# Tuning a minibinder against an asymmetrical bis(5'-nucleosyl)-tetraphosphatase

The target is a bacterial bis(5'-nucleosyl)-tetraphosphatase (asymmetrical).

Target sequence: MRKEISAGAIVFYKEKREREYLLLNYRSNTRHWDFPRGHIEIGENPIQAALREIREETGLKVKIIKGFQENFFFHFKDKGEIVIKEVVYFLAQAENKRVILSPEHNGYVWLPFKLALNLITFEEPKKILKKAERFLRNFKK

Starting binder: VDLELVKQAKNALKLIFNFINDIETSDSPRIVRLAIEMLKLIIKEFREIVKELEESVEEEERGGGRR

Backbone model:
């Protein structure tokens, strides 16, 4: 049994009353849409990893929103070994929408909540997006 | 036939249906425009999946493809 941990963020941009979420298209055999995330490296805490992964994957500078953190777990087999994966998601506000994609991605979109919710491939990221939207509706910064 | 590609094709069709429904039901020109843009993107993805399915069948017909 092996344990892996990744960190990332729900990245949003807000202008006036309009909020849009960033989704990336991952260049994999599954062709999925998800938030930016990646493996936590030696010496990083989860926030440091999320910021680095966002910068590497998208070129964006973001600010972490305090008070939001969601974790989920899943497992899979890799060469007969059970791998337990944890993903830690923060909430981050981008200063602009200008994305420079890393080679591992086929594309990106900025979408309002309902359209982003439709596009996300997997159920757990959909649940996390719903929580982020609820948090931001109650947010009084 | 590559069943993973078939699953991807089915998923793309679900997205196409959902974005068409958003176009039908939204009162927001901005949302409709975005849904149309997403529809174009997913249609392109669907065409790519179908091409990969075709290539997969051609490999099977040639006896399993490469080395």
């Amino acid at each position: 049994m092996r344990k892996e941990i990744s960190a990332g963020a729900i990245v949003f941009y807000k202008e006036k009353r309009e909020r849009e979420y960033l989704l990336l298209n991952y260049r994999s055999n599954t062709r999925h849409w998800d938030f930016p995330r990646g493996h936590i490296e030696i010496g990083e805490n989860p926030i440091q990893a999320a910021l680095r992964e966002i910068r590497e994957e998208t070129g964006l500078k973001v600010k972490i929103i305090k008070g939001f953190q969601e974790n989920f777990f899943f497992h899979f087999k890799d060469k007969g070994e059970i791998v337990i994966k944890e993903v830690v998601y923060f909430l981050a506000q981008a200063e602009n929408k200008r994305v420079i994609l890393s080679p591992e991605h086929n594309g990106y979109v900025w979408l309002p909540f309902k359209l982003a919710l439709n596009l996300i491939t997997f159920e757990e990221p959909k649940k996390i997006l719903k929580k982020a939207e609820r948090f931001l509706r109650n947010f009084k910064k | 036939v590559d069943l993973e590609l078939v699953k991807q094709a089915k998923n793309a069709l679900k997205l196409i249906f959902n974005f068409i429904n958003d176009i039908e039901t939204s009162d927001s020109p901005r949302i409709v425009r975005l849904a149309i843009e997403m529809l174009k993107l997913i249609i392109k993805e669907f065409r790519e999946i179908v091409k990969e399915l075709e290539e997969s069948v051609e490999e099977e017909e040639r006896g399993g493809g490469r080395r």

Every structure and binding outcome here is a computer prediction rather than a measurement.

## The two helices and the target's Arg31 and Leu119

The first step paired E37I with E45Q on the binder's second helix. Glu37 had no lasting contact with the target, while Glu45 lay against the target's Arg31. The modelled interaction got much weaker, and the variant could not be placed reliably. Losing an acid beside that arginine may have mattered, but the two mutations could not be separated.

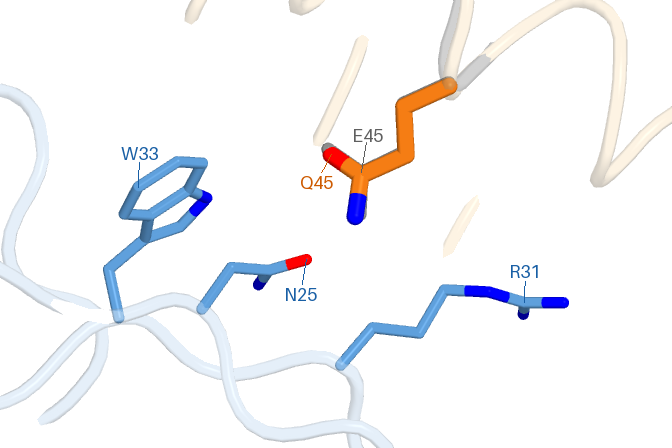
E45Q near the target's Asn25, Arg31 and Trp33, with the old side chain gray, the new one orange and target residues blue. Throughout, dashed lines are the polar contacts of just the one model drawn; only those that persist from model to model count as bonds in the text.

Step 2 combined L15D, I42L, E48Y and I49K. Leu15 had rested on the target's Leu119 and Ile49 on its Arg31; Ile42 only grazed Trp33 and Leu119, and Glu48 grazed Arg31. Predicted affinity fell sharply, with no dependable binding arrangement. An acid facing a leucine and a lysine facing an arginine were both plausible liabilities.

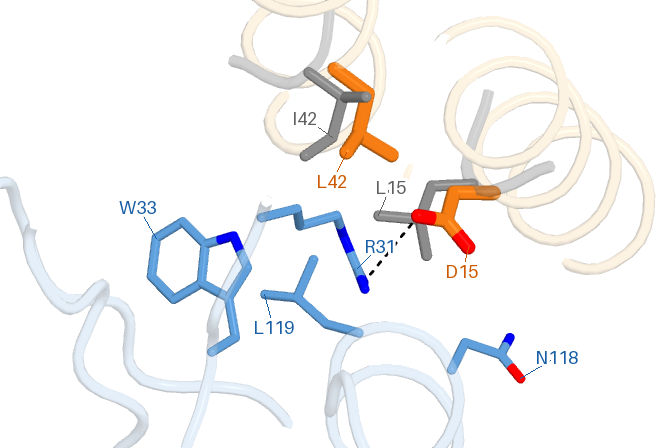
L15D and I42L with the target's Arg31, Trp33, Asn118 and Leu119.

Next came D22E and E48D. Asp22 formed a salt bridge with the target's Lys114, touched Leu115 and hydrogen-bonded to Asn118, while Glu48 brushed Arg31. The prediction hardly moved, so the starting design remained the incumbent, the best so far. Glu22 kept all those partners, and the shorter Asp48 gave up only a marginal contact.

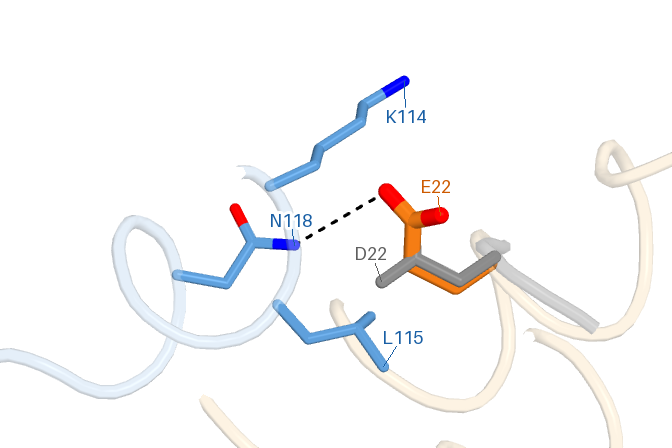
D22E beside the target's Lys114, Leu115 and Asn118.

In step 4, L15G removed the side chain resting on the target's Leu119, and E45Q neutralized the acid against its Arg31. This variant came out behind in the prediction. Gly15 lost touch with the target, and Gln45 hydrogen-bonded to the target's Asn25 instead of lying on Arg31. Either loss could have contributed.

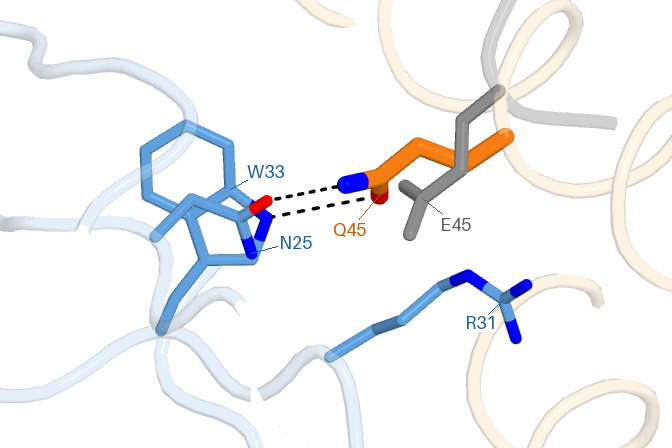
E45Q with the target's Asn25, Arg31 and Trp33.

Step 5 again took Leu15 off the target's Leu119 with L15G, this time alongside R47L, at a position with no persistent contact. Predicted affinity rose, and this became the incumbent. Neither new residue engaged the target, but the binder's Asn18, Leu34 and Ile42 gained contacts with the target's Asn118, Leu115 and Leu119, respectively, while a few others lapsed. The helices may have settled differently, though the contacts did not clearly explain the gain.

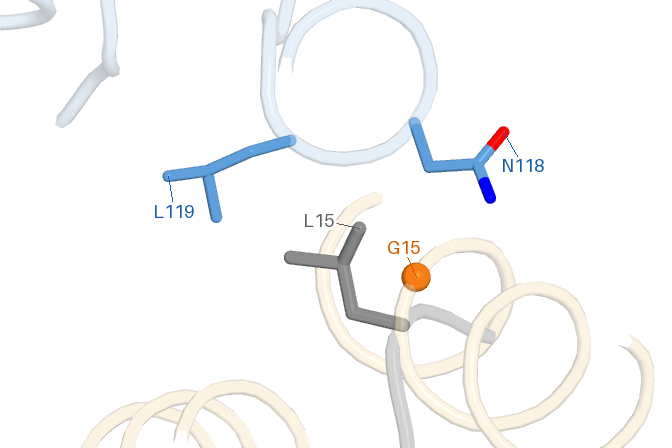
L15G opposite the target's Asn118 and Leu119.

K44A and E45Q followed. Lys44 had no regular partner, whereas Glu45 now hydrogen-bonded to the target's Asn25 as well as touching Arg31. The modelled interaction got weaker. Ala44 made no contact, and Gln45 stayed against Arg31 but moved its hydrogen bond to the backbone of the target's Thr30. In these surroundings, the amide may have been a poor trade for the acid.

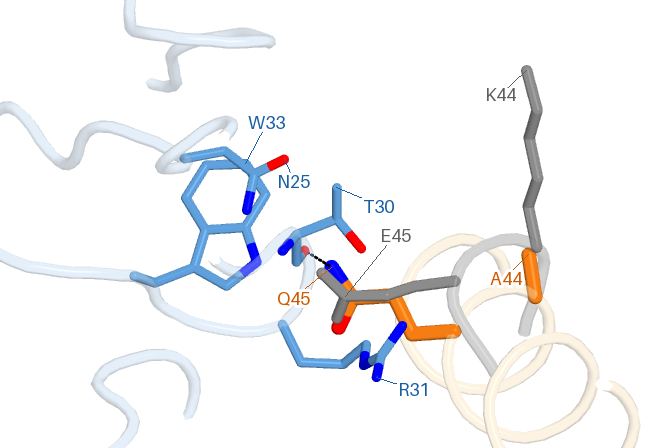
E45Q and K44A with the target's Asn25, Thr30, Arg31 and Trp33.

## The salt bridges and the middle of the interface

Step 7 introduced D22A and E52M. Asp22 had engaged the target's Lys114, Leu115 and Asn118, and Glu52 had formed a salt bridge with its Arg31. The design came out far behind in the prediction. Ala22 just skimmed Leu115 and Asn118, and Met52 had no partner. Two charge pairs had vanished together, so the cost could not be assigned to either.

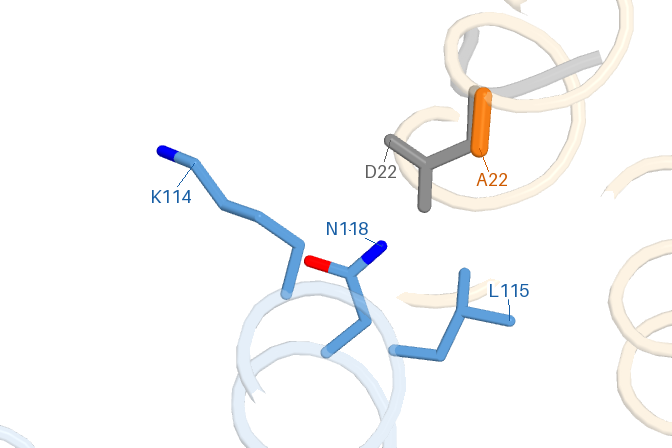
D22A near the target's Lys114, Leu115 and Asn118.

Step 8 brought together G15A, E37I, M38A and E45Q. Gly15 and Glu37 had no stable contacts, Met38 lay on the target's Val109 and Leu111, and Glu45 met its Asn25 and Arg31. The modelled interaction got stronger, and all four were carried forward.

The backbone of Ala15 hydrogen-bonded to the target's Asn118, and Gln45 bonded to Trp33 and the backbone of Arg31. Ala38 kept the Leu111 contact, while Ile37 brushed Val109 and the binder's Leu41 settled against it. E37I and E45Q had fared badly in step 1, so context mattered. Perhaps trimming the methionine let the second helix sit where the glutamine could find better partners.

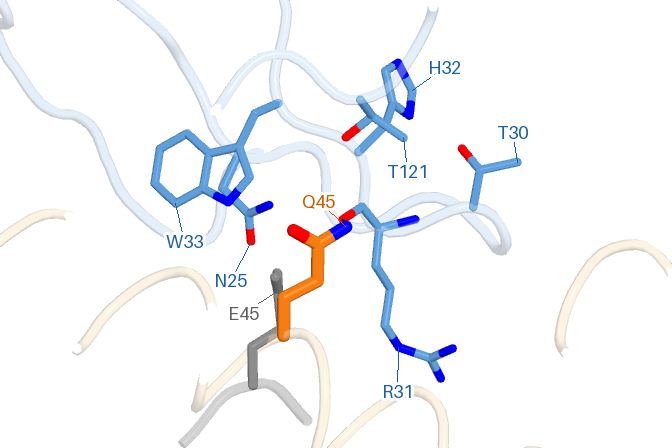
E45Q among the target's Asn25, Thr30, Arg31, His32, Trp33 and Thr121.

The next pair was A15P and A35G. Ala15 had its backbone bond to the target's Asn118, and Ala35 nestled against Leu115. Predicted affinity fell steeply. Both replacements touched the target only faintly, and the hydrogen bonds from the binder's Asn18 to Asn118 and from Gln45 to Trp33 disappeared. Proline distorts helices and glycine loosens them, so either could have unsettled the binding face.

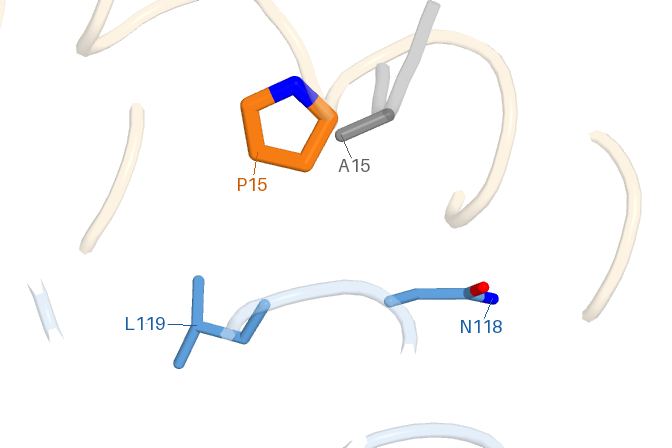
A15P facing the target's Asn118 and Leu119.

## The target's loop from Asn29 to Trp33

Step 10 made E48M and E52T, replacing one glutamate that grazed the target's Arg31 and another that formed a salt bridge with it. The modelled interaction became far weaker, and no trustworthy complex emerged. This second large loss involving Glu52 suggested that the arginine needed an acidic partner there.

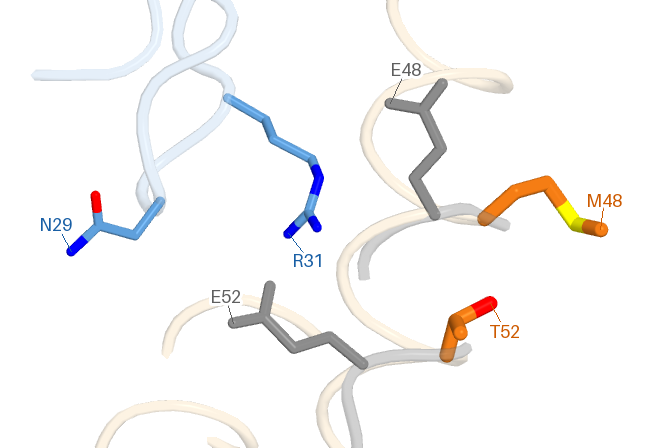
E52T and E48M, overlaid on the earlier design's pose, with the target's Asn29 and Arg31.

In step 11, Q8S shortened a residue that by now only brushed the target's Thr30, and I42G removed a side chain lying on its Leu119. The variant came out ahead in the prediction and became the incumbent.

Ser8 sat against Thr30 and hydrogen-bonded to its backbone, while Gly42 kept only slight contact with Leu119. The binder's Leu5 reached the target's Asn29 and Thr30, and Asn11 bonded to the backbone of Thr121, although the bonds from Ala15 and Asn18 to Asn118 were lost. Less bulk may have let the first helix approach the loop more closely.

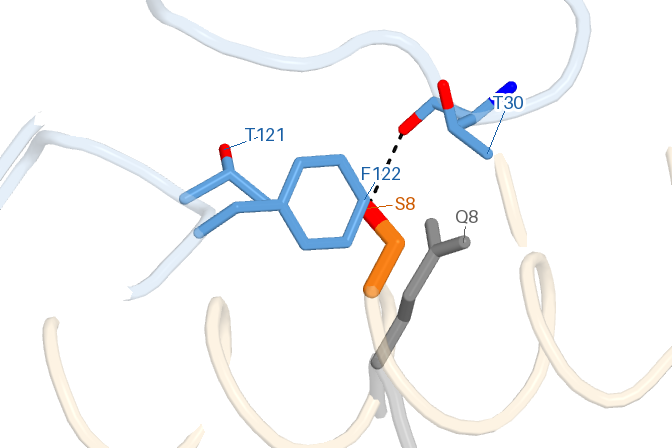
Q8S with the target's Thr30, Thr121 and Phe122.

Step 12 tried A15D, L34F, E48S and I49V. Ala15 skimmed the target's Asn118, Leu34 rested on Pro112, and Ile49 lay against Thr30 and Arg31. Glu48 had by then acquired a salt bridge to Arg31 and a hydrogen bond to Asn106. Predicted affinity fell a long way.

Phe34 spread across the target's Glu20, Leu111 and Pro112, but Asp15 put a charge against Leu119. Ser48 offered Arg31 a hydrogen bond in place of a salt bridge, and Val49 lost Thr30. Poorer chemical matching probably outweighed the phenylalanine's broader contact.

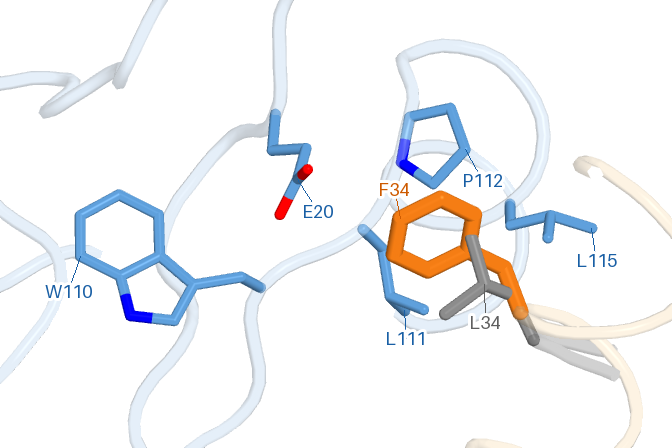
L34F with the target's Glu20, Trp110, Leu111, Pro112 and Leu115.

## The target's Lys114 helix and the flanking loops

D22F and K44R came next. Asp22 paired with the target's Lys114 and touched Leu115, while Lys44 lightly met Asn106. Predicted affinity was essentially unchanged, and the incumbent stayed. Phe22 lay against Lys114 and Leu115, Arg44 had no partner, and the binder's Asn18 regained its bond to Asn118. Nonpolar contact could apparently stand in for this salt bridge, which made Glu52 the likelier source of the loss in step 7.

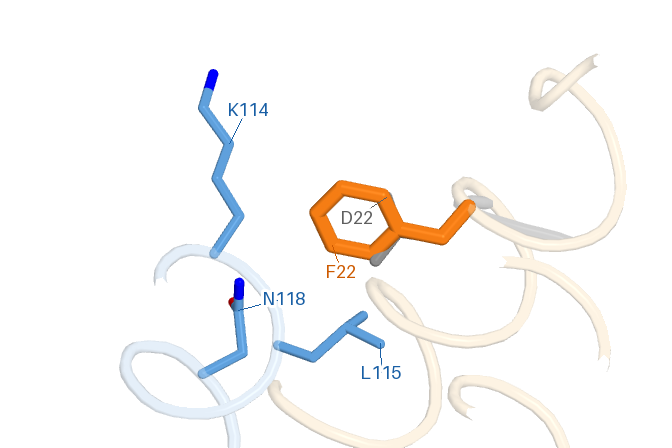
D22F beside the target's Lys114, Leu115 and Asn118.

Step 14 introduced L5R and Q45R. Leu5 had covered the target's Asn29 and Thr30, and Gln45 had hydrogen-bonded to Trp33, Thr121 and the Arg31 backbone. The modelled interaction got much weaker. Arg5 bonded to Asn29 and Arg45 to the backbone of Thr30 and Arg31, but the Trp33 contact and Ser8's hydrogen bond were gone. Long, positive side chains probably fitted poorly around a loop that already carried an arginine.

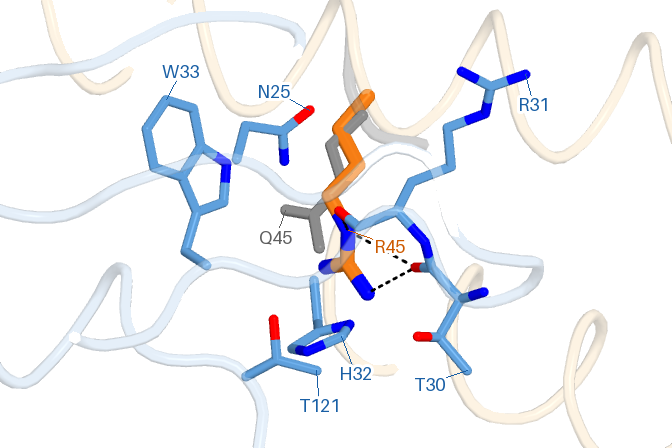
Q45R among the target's Asn25, Thr30, Arg31, His32, Trp33 and Thr121.

Step 15 paired L5F with E52G. Leu5 touched the target's Asn29 and Thr30, while Glu52 touched Asn29 and held its salt bridge to Arg31. The result came out well behind in the prediction, with its placement uncertain. The larger ring may have crowded the loop, but the loss also matched the earlier replacements of Glu52.

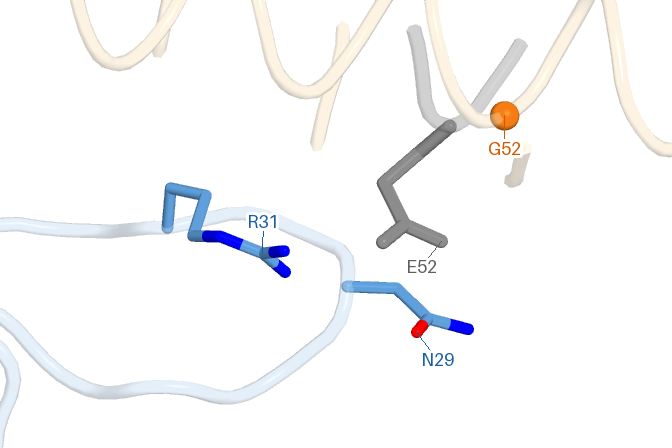
E52G, overlaid on the earlier design's pose, with the target's Asn29 and Arg31.

With L34S and A35G, step 16 altered neighbors resting on the target's Pro112 and Leu115, respectively. Predicted affinity fell heavily. Ser34 still touched Pro112, but Gly35 scarcely reached Leu115, and the distant Leu5 and Ser8 lost close contacts with the target's loop. Reduced nonpolar surface and a looser helix may have shifted the whole binder.

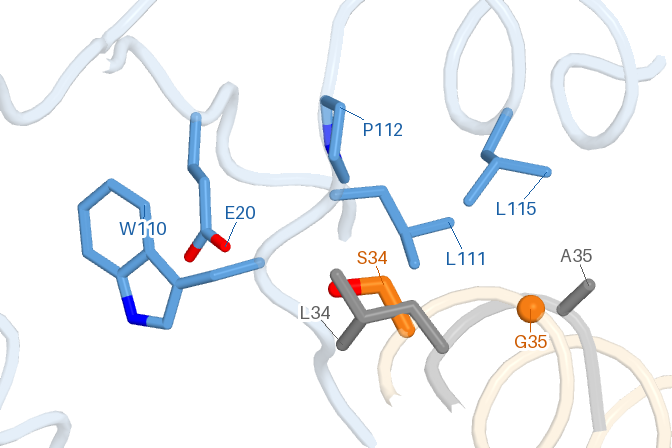
L34S and A35G with the target's Glu20, Trp110, Leu111, Pro112 and Leu115.

Step 17 made E4Q and K44F. Glu4 had only skimmed the target's Thr30 and Phe122, and Lys44 its Asn106. The modelled interaction got far weaker, leaving no convincing arrangement of the two proteins. Such light contacts did not explain so large a drop.

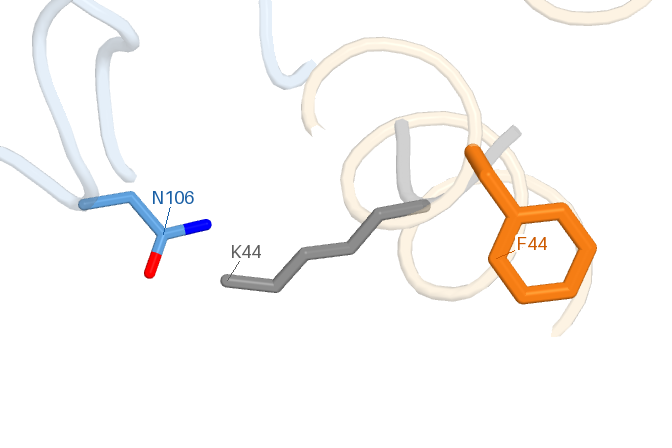
K44F, overlaid on the earlier design's pose, near the target's Asn106.

In step 18, L5V shortened the residue on the target's Asn29 and Thr30, and F19A removed a ring spanning Leu115, Asn118 and Leu119. The prediction stayed about level, and the incumbent was kept. Val5 retained Asn29, Ala19 lost contact, and the binder's Ala15 moved against Leu119. That shift may have compensated for a ring that had looked like an anchor.

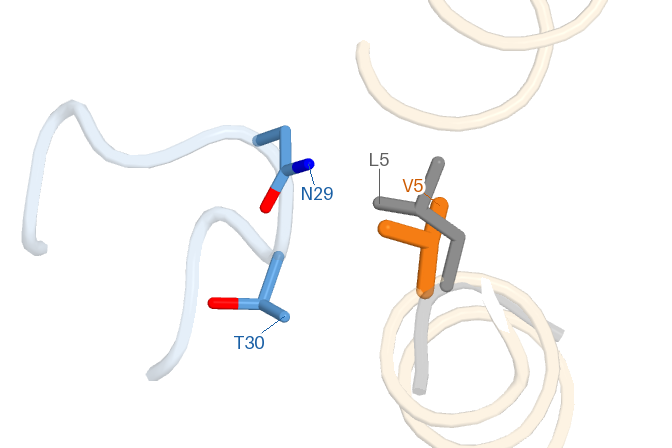
L5V with the target's Asn29 and Thr30.

Step 19 combined L5Q, F19L, A35L and Q45R. Leu5 had met the target's Asn29 and Thr30, Phe19 its Leu115, Asn118 and Leu119, and Ala35 its Leu115; Gln45 bonded to Arg31, Trp33 and Thr121. This design came out far behind in the prediction and could not be positioned with any certainty. Arginine at 45 was again a suspect, as was extra bulk at 35.

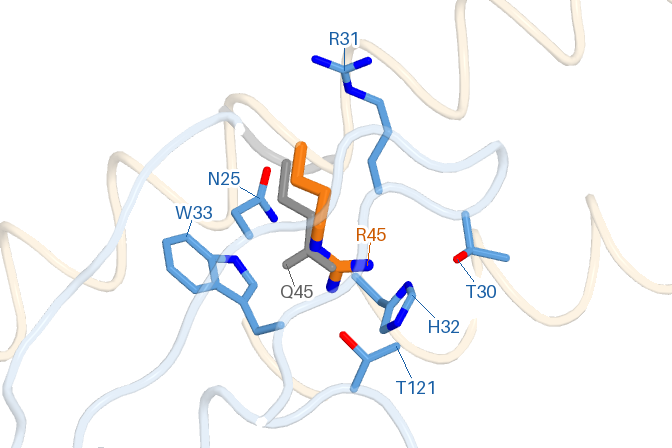
Q45R with the target's Asn25, Thr30, Arg31, His32, Trp33 and Thr121.

## What this target wants from a binder

The best design was the one from step 11, far ahead of the start in predicted affinity and with a confidently modelled interface. It carried Q8S, L15A, E37I, M38A, I42G, E45Q and R47L.

Its sequence: VDLELVKSAKNALKAIFNFINDIETSDSPRIVRLAIIALKLGIKQFLEIVKELEESVEEEERGGGRR

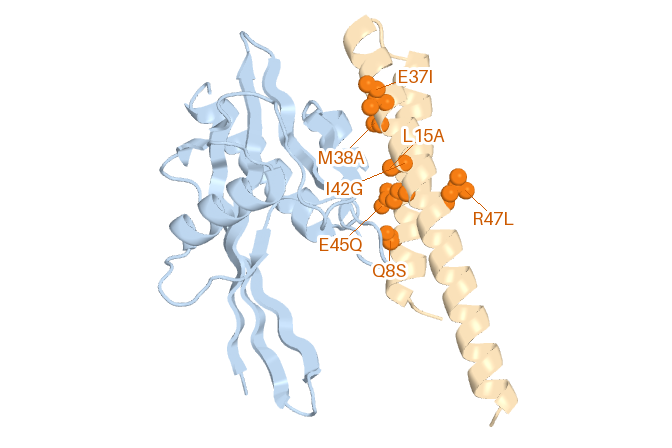
The whole complex, with the target pale blue, the binder pale orange and side chains that differ from the start as orange spheres.

Around the target's Arg31 loop, the predictions favored acids at binder positions 48 and especially 52, with a nonpolar Ile49 alongside. They also favored a small hydrogen-bonding residue at 8 and a moderate aliphatic one at 5. Glutamine at 45 suited the pocket by the target's Trp33 and Thr121, but was part of a gain only once other positions had changed.

Across the target's nonpolar patch of Val109, Leu111, Pro112, Leu115 and Leu119, the predictions favored binder Leu34, Ala35 and Leu41, with small residues at 15, 38 and 42. Position 22 accepted an acid or an aromatic ring, and Phe19 seemed dispensable. The binder's Arg30 formed salt bridges with the target's Glu18 and Glu20, but was never varied.

The predictions argued against removing Glu52, adding positive charge near the target's Arg31, placing aspartate or proline at binder position 15, or changing Ala35. Since every step changed several residues, these preferences are inferences from combinations.